Side-chain changes in a minibinder against a DUF5666 domain-containing protein

The target was a DUF5666 domain-containing protein from unclassified Lachnospiraceae.

Target sequence: MDNNFLTQITNGTIDAVETGRGGSFVLVSYSDCPTCSRDNQQIRLNVTGNTVILDENSNRIPITDLRVGMTVNAAFSNATTRSIPPQSAAFVIQVIGRPRNDNVTIGRIVDIDRQNRSFTTISDANLSTVIRFNVADDAQIFNAFGRPMNFSGLVPGLRVRVRHAAFMTASIPPQTTAFEIRVVR

Starting binder: MHRFQREYADVPFESFQDVLDAYRRFIGDPNYKISWKERIELLRFFMKQLGGSEEAVLKYFNSN

The two are predicted to dock like this:
Amino acid sequence: MDNNFLTQITNGTIDAVETGRGGSFVLVSYSDCPTCSRDNQQIRLNVTGNTVILDENSNRIPITDLRVGMTVNAAFSNATTRSIPPQSAAFVIQVIGRPRNDNVTIGRIVDIDRQNRSFTTISDANLSTVIRFNVADDAQIFNAFGRPMNFSGLVPGLRVRVRHAAFMTASIPPQTTAFEIRVVR
Amino acid sequence: MHRFQREYADVPFESFQDVLDAYRRFIGDPNYKISWKERIELLRFFMKQLGGSEEAVLKYFNSN
Repeated sequence: MDNNFLTQITNGTIDAVETGRGGSFVLVSYSDCPTCSRDNQQIRLNVTGNTVILDENSNRIPITDLRVGMTVNAAFSNATTRSIPPQSAAFVIQVIGRPRNDNVTIGRIVDIDRQNRSFTTISDANLSTVIRFNVADDAQIFNAFGRPMNFSGLVPGLRVRVRHAAFMTASIPPQTTAFEIRVVR
Repeated sequence: MHRFQREYADVPFESFQDVLDAYRRFIGDPNYKISWKERIELLRFFMKQLGGSEEAVLKYFNSN
């Protein structure tokens, strides 16, 4: 007897990882169209202590080892909510790749929102390109000498090299998650 | 997933805990070189052993 309450995705991209109060989850973008050039679906995968999370070598890892931009396969329940994005219980999440070529933006900080731990840049290469970066909790921030610095050290006018997630929101400016920020000259 | 299915065809599960122990063993064993397709087949096999009900499976994975 086949048990069809399980759904899978392959080659999904992690958009967000949240842990803590109210439960843990992983937000994943994926394509339901193998010939499509971009991901057109998103799901929130709820993670509990019974969810199995595996690295590239199939070793069990905690949710705190997952990073935005990782490529994953996932198995989850057919019983999805009707929310946007839909939510489901995750059975297995397996990392199949880290971004070899993480998205990198070089730009000048033009605004900082310290309350929301974010900043906005204008690109050196294209002055019409404005991006807002939400700084991940585990983001590494380095000064111009390559030494760690706090978020509070970021100020308008600094030129930064930002390693960030592939996804961006449809907002104006587009938003994404930064996980490495280096002050450059 | 022929290796895992053959292995368990001859070994009856005596309890729910036996199913959980086998599940944990196979999921966490890096010496089993299984494809994602085989992992899905393994997952369906264990969910069938957990009573085959979507409600029971969801209760297990939603409890923390």

Nothing was measured in a lab, so every structure and outcome here is a computed prediction.

The first step was Y23F, which, from what the model said, likely had no effect on binding. The binder's Tyr23, in helix 2, lay against the target's Val52, and phenylalanine did the same, suggesting that the hydroxyl added little. The starting design remained the running best.

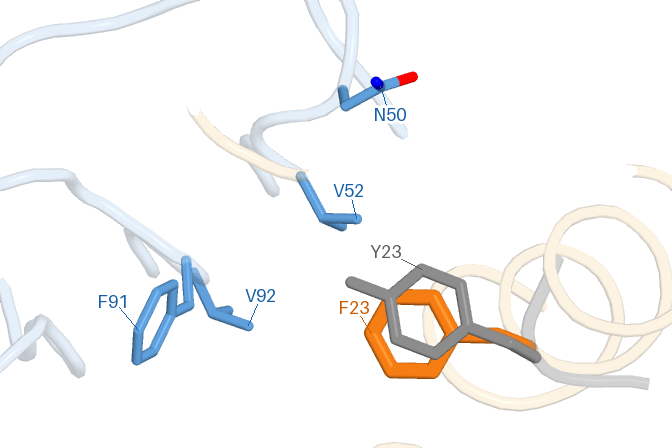
Y23F, with the old side chain in gray, the new one in orange, and target residues Asn50, Val52, Phe91 and Val92 in blue. Throughout, dashed lines are the polar contacts of just the one model drawn; the discussion ignores those that don't recur across predictions.

When V57A was modeled, the complex was stabilized, and the change was kept. In helix 4, the binder's Val57 had touched the target's Phe5 and Phe91, while alanine reached only Phe5. Elsewhere, the binder's Phe16 replaced its Tyr23 and Ile27 against target Val52, and its Ile40 left target Leu6. Binder Arg24 and Arg44 gained hydrogen bonds to the target backbone at Ser58 and Asn3, respectively. The smaller side chain may have let the whole binder settle differently.

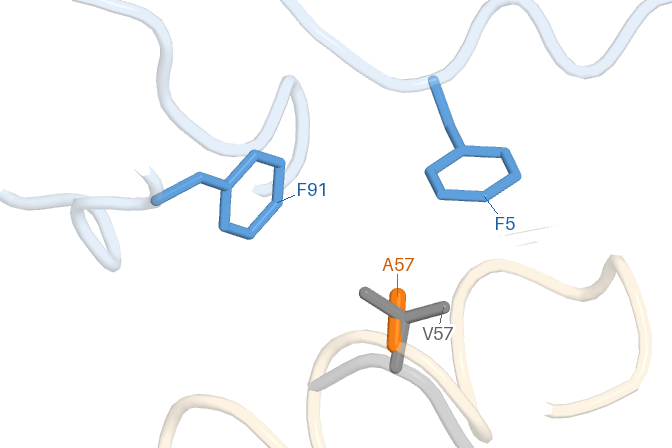
V57A beside the target's Phe5 and Phe91.

Under W36Q, the predicted affinity moved sharply downward, and the change was dropped. The binder's Trp36, in helix 3, had hydrogen-bonded to the target's Gln8 and covered its strand residues Asn73, Ala74, Ala75, Val92 and Gln94. With glutamine, the binder could not be placed reliably. Glutamine can form hydrogen bonds too, so the likely loss was the broad, flat ring.

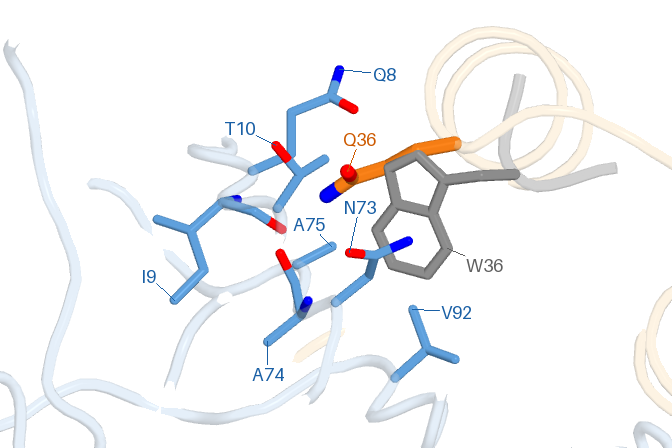
W36Q laid onto the earlier design's pose, with target residues including Gln8, Asn73, Ala75 and Val92.

With F16L in helix 2, the binder was predicted to bind more readily, and this became the running best. Its Phe16 had touched the target's Val52 and Val92, whereas leucine kept only Val52. A smaller hydrophobic group may have fitted more comfortably, but the contacts did not explain the gain.

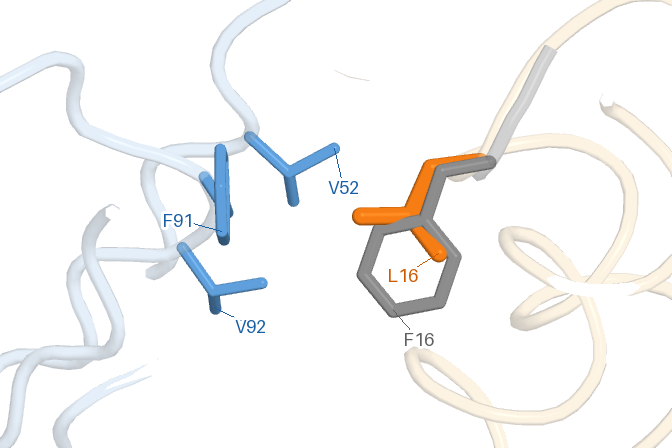
F16L near the target's Val52, Phe91 and Val92.

The R39I variant was compared with the running best, and its predicted binding was judged far better. In helix 3, the binder's Arg39 had leaned on the target's Leu54 and hydrogen-bonded to its Ser58 and Gln94. Isoleucine gave up those bonds and sat against both Leu54 and Val92 of the target. Binder Leu20 also reached target Leu54, and binder Arg24 gained hydrogen bonds to target Ser58 and Asn59. This greasy patch probably suited a compact nonpolar side chain better than a long charged one. The change was carried forward.

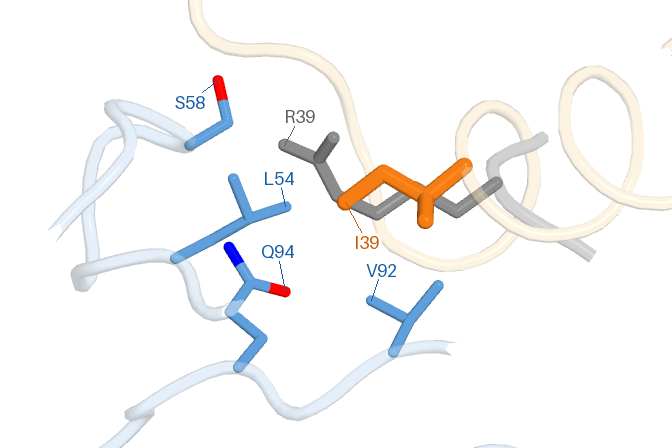
R39I among the target's Leu54, Ser58, Val92 and Gln94.

R44L, when placed in the running best, left predicted binding where it was. The binder's Arg44, in helix 3, had touched the target's Asn3 and Leu6 and bonded to the Asn3 backbone. Leucine instead met the target's Met1 and Leu6, and a few contacts elsewhere dropped away. That hydrogen bond seemed dispensable, though arginine stayed.

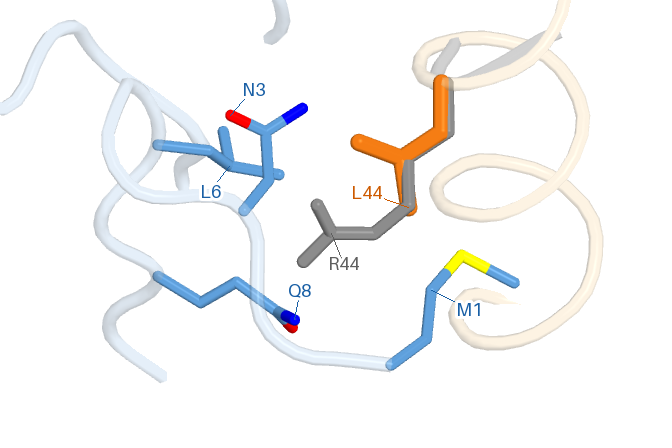
R44L with the target's Met1, Asn3, Leu6 and Gln8.

According to the model, I34R likely diminished binding greatly, and it was discarded. The binder's loop residue Ile34 had rested on the target's Ser58 and made a backbone hydrogen bond to it. Arginine kept only the bond. The contacts of helix 2 also rearranged: binder Leu16, Gln17 and Leu20 lost target Val52, Arg60 and Leu54, respectively, while binder Tyr23 and Ile27 returned to Val52. A charge in this loop may have disturbed how that helix was seated.

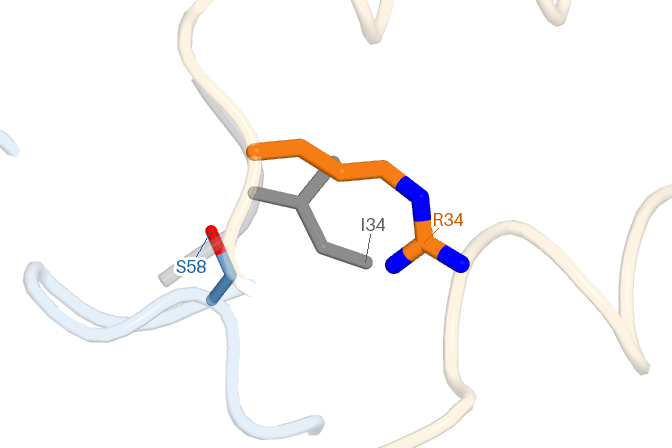
I34R next to the target's Ser58.

When L43A was modeled, the complex was about as stable as before, so leucine was retained. The binder's Leu43, in helix 3, had nestled against the target's Leu6 and Phe91, while alanine only grazed Leu6. Binder Arg44 lost some of its hold, but binder Met47 picked up target Leu6, which perhaps compensated.

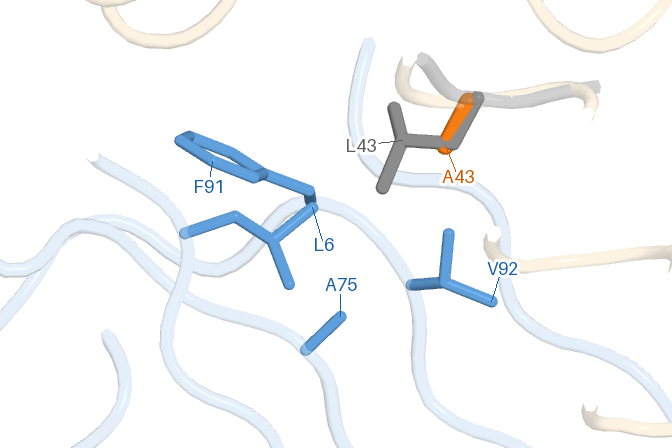
L43A facing the target's Leu6, Ala75, Phe91 and Val92.

Under Q17E, the computed affinity did not move appreciably, and the running best stood. The binder's Gln17, in helix 2, had touched the target's Arg60. Glutamate kept that contact, added a salt bridge to it and reached target Val52. Salt bridges often barely repay the cost of pulling water off both charges, which may have been the case here.

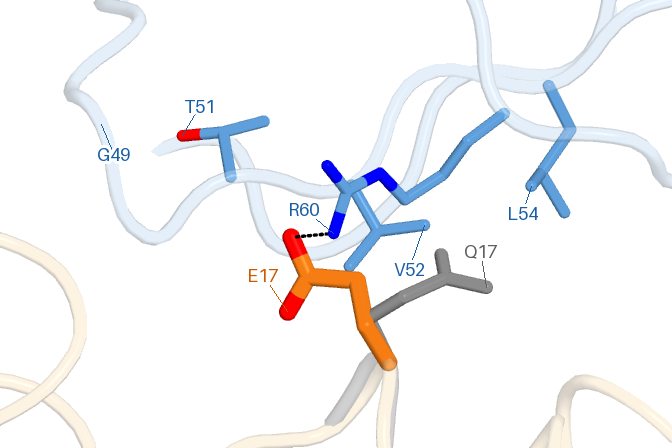
Q17E with target residues including Val52, Leu54 and Arg60.

Carrying R24Q, the binder was expected to bind much as before, and the change was not kept. Its Arg24, in helix 2, had hydrogen-bonded to the target's loop at Asn57, Ser58 and Asn59. Glutamine made no lasting contact, although binder Lys33 gained a bond to the backbone of target Glu56. The arginine's network thus looked either minor or replaceable.

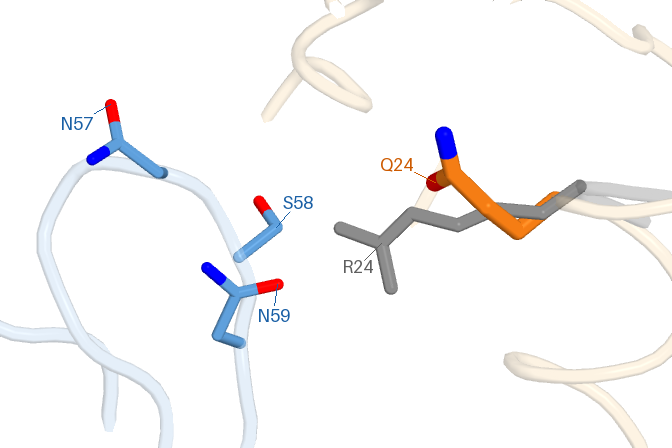
R24Q by the target's Asn57, Ser58 and Asn59.

The S63D variant was set against the running best, and its modeled binding was judged equivalent. Near the binder's C-terminus, Ser63 had made backbone hydrogen bonds to the target's Thr48 and Asn50, plus a side-chain bond to Asn50. Aspartate held only the backbone bond to Asn50, implying that the others contributed little. Serine stayed.

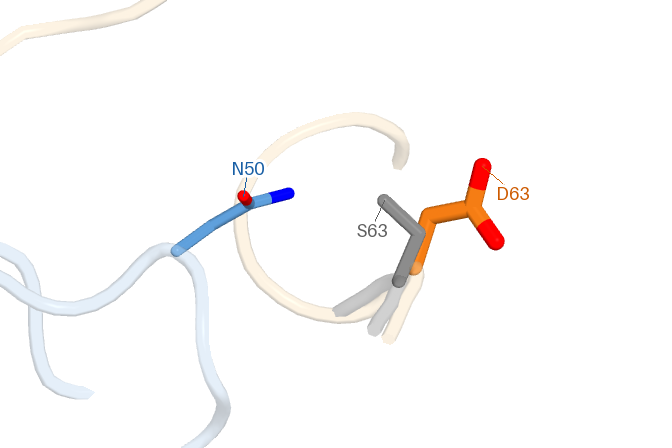
S63D beside the target's Asn50.

I39V, introduced into the running best, left computed binding essentially unchanged, and isoleucine remained. Valine touched the same target residues, Leu54 and Val92, despite being one carbon smaller. This supported the idea that a branched hydrophobic group mattered more at binder position 39 than its exact size.

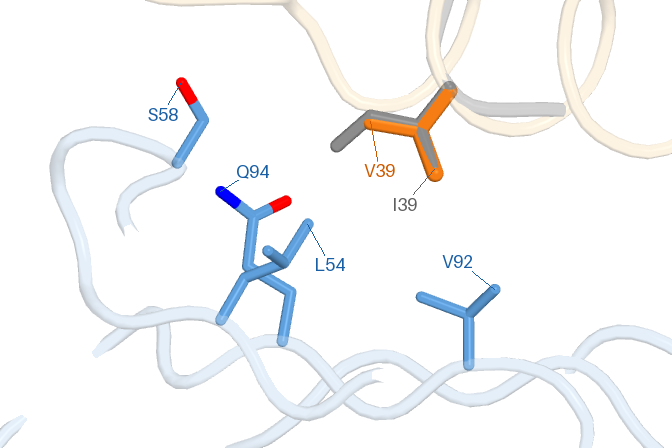
I39V among the target's Leu54, Ser58, Val92 and Gln94.

Going by the model, E54S likely had no effect on binding, and it was set aside. The binder's Glu54, in helix 4, lay against the target's Phe5, as did serine, although binder Arg44 and Met47 lost contacts with target Asn3. Neither the length nor the charge of glutamate appeared necessary.

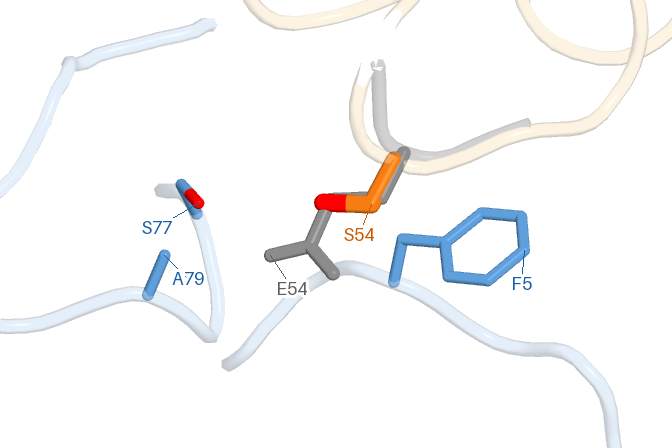
E54S near the target's Phe5, Ser77 and Ala79.

When R44K was modeled, the stability of the complex was largely unaffected, and the running best held. Lysine preserved the positive charge and the contact with target Leu6 but let go of target Asn3. Arginine, leucine and lysine all reached Leu6 and fared alike, again suggesting that the bond to Asn3 was optional.

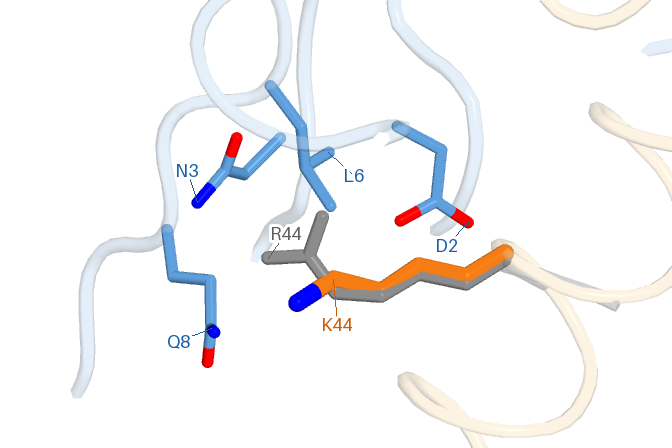
R44K with the target's Asp2, Asn3, Leu6 and Gln8.

Under I34M, the predicted affinity stayed about level, so isoleucine was kept. Methionine preserved both the backbone hydrogen bond and the snug contact with target Ser58. Since this long, uncharged side chain was tolerated, arginine's trouble here more plausibly came from its charge or bulky tip than from lost branching.

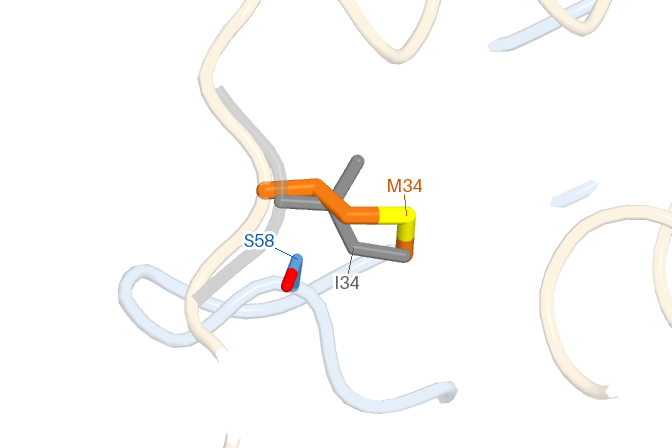
I34M next to the target's Ser58.

With M47N, the binder was predicted to bind about as readily as before, and the change was left out. Its Met47, in helix 3, had touched the target's Asn3, Phe5 and Phe91, while asparagine reached only Phe5. Neighbors may have filled in, since binder Leu43 and Arg44 gained target Phe5 and binder Ala57 gained target Phe91.

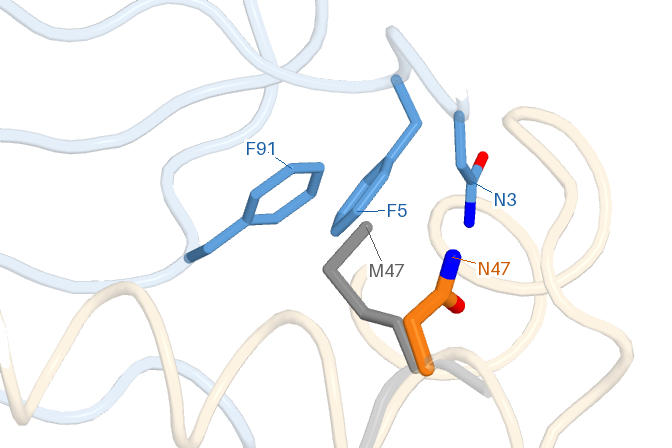
M47N facing the target's Asn3, Phe5 and Phe91.

The best design overall carried V57A, F16L and R39I. It was predicted to bind far better than the start, with a confidently modeled interface.

Final binder: MHRFQREYADVPFESLQDVLDAYRRFIGDPNYKISWKEIIELLRFFMKQLGGSEEAALKYFNSN

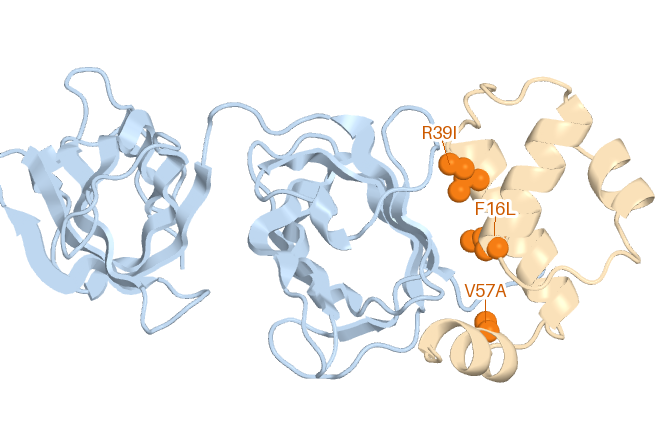
The whole final complex, with the target in pale blue, the binder in pale orange and the side chains changed by F16L, R39I and V57A as orange spheres.

For this target, the predictions favored well-fitted hydrophobic side chains over its strands. Binder position 36 called for tryptophan, spread across the target's Asn73 to Ala75, Val92 and Gln94 and bonded to its Gln8. Position 39 did best with isoleucine or valine against target Leu54 and Val92. Smaller was better at two binder sites, with leucine preferred at 16 beside target Val52 and alanine at 57 beside target Phe5. Position 34 suited an uncharged isoleucine or methionine against target Ser58.

The things to avoid, by these predictions, were glutamine at binder position 36 and arginine at 34 or 39. Binder positions 17, 23, 24, 43, 44, 47, 54 and 63 tolerated the single changes tried, and adding a salt bridge or removing hydrogen bonds among them made little difference to predicted binding.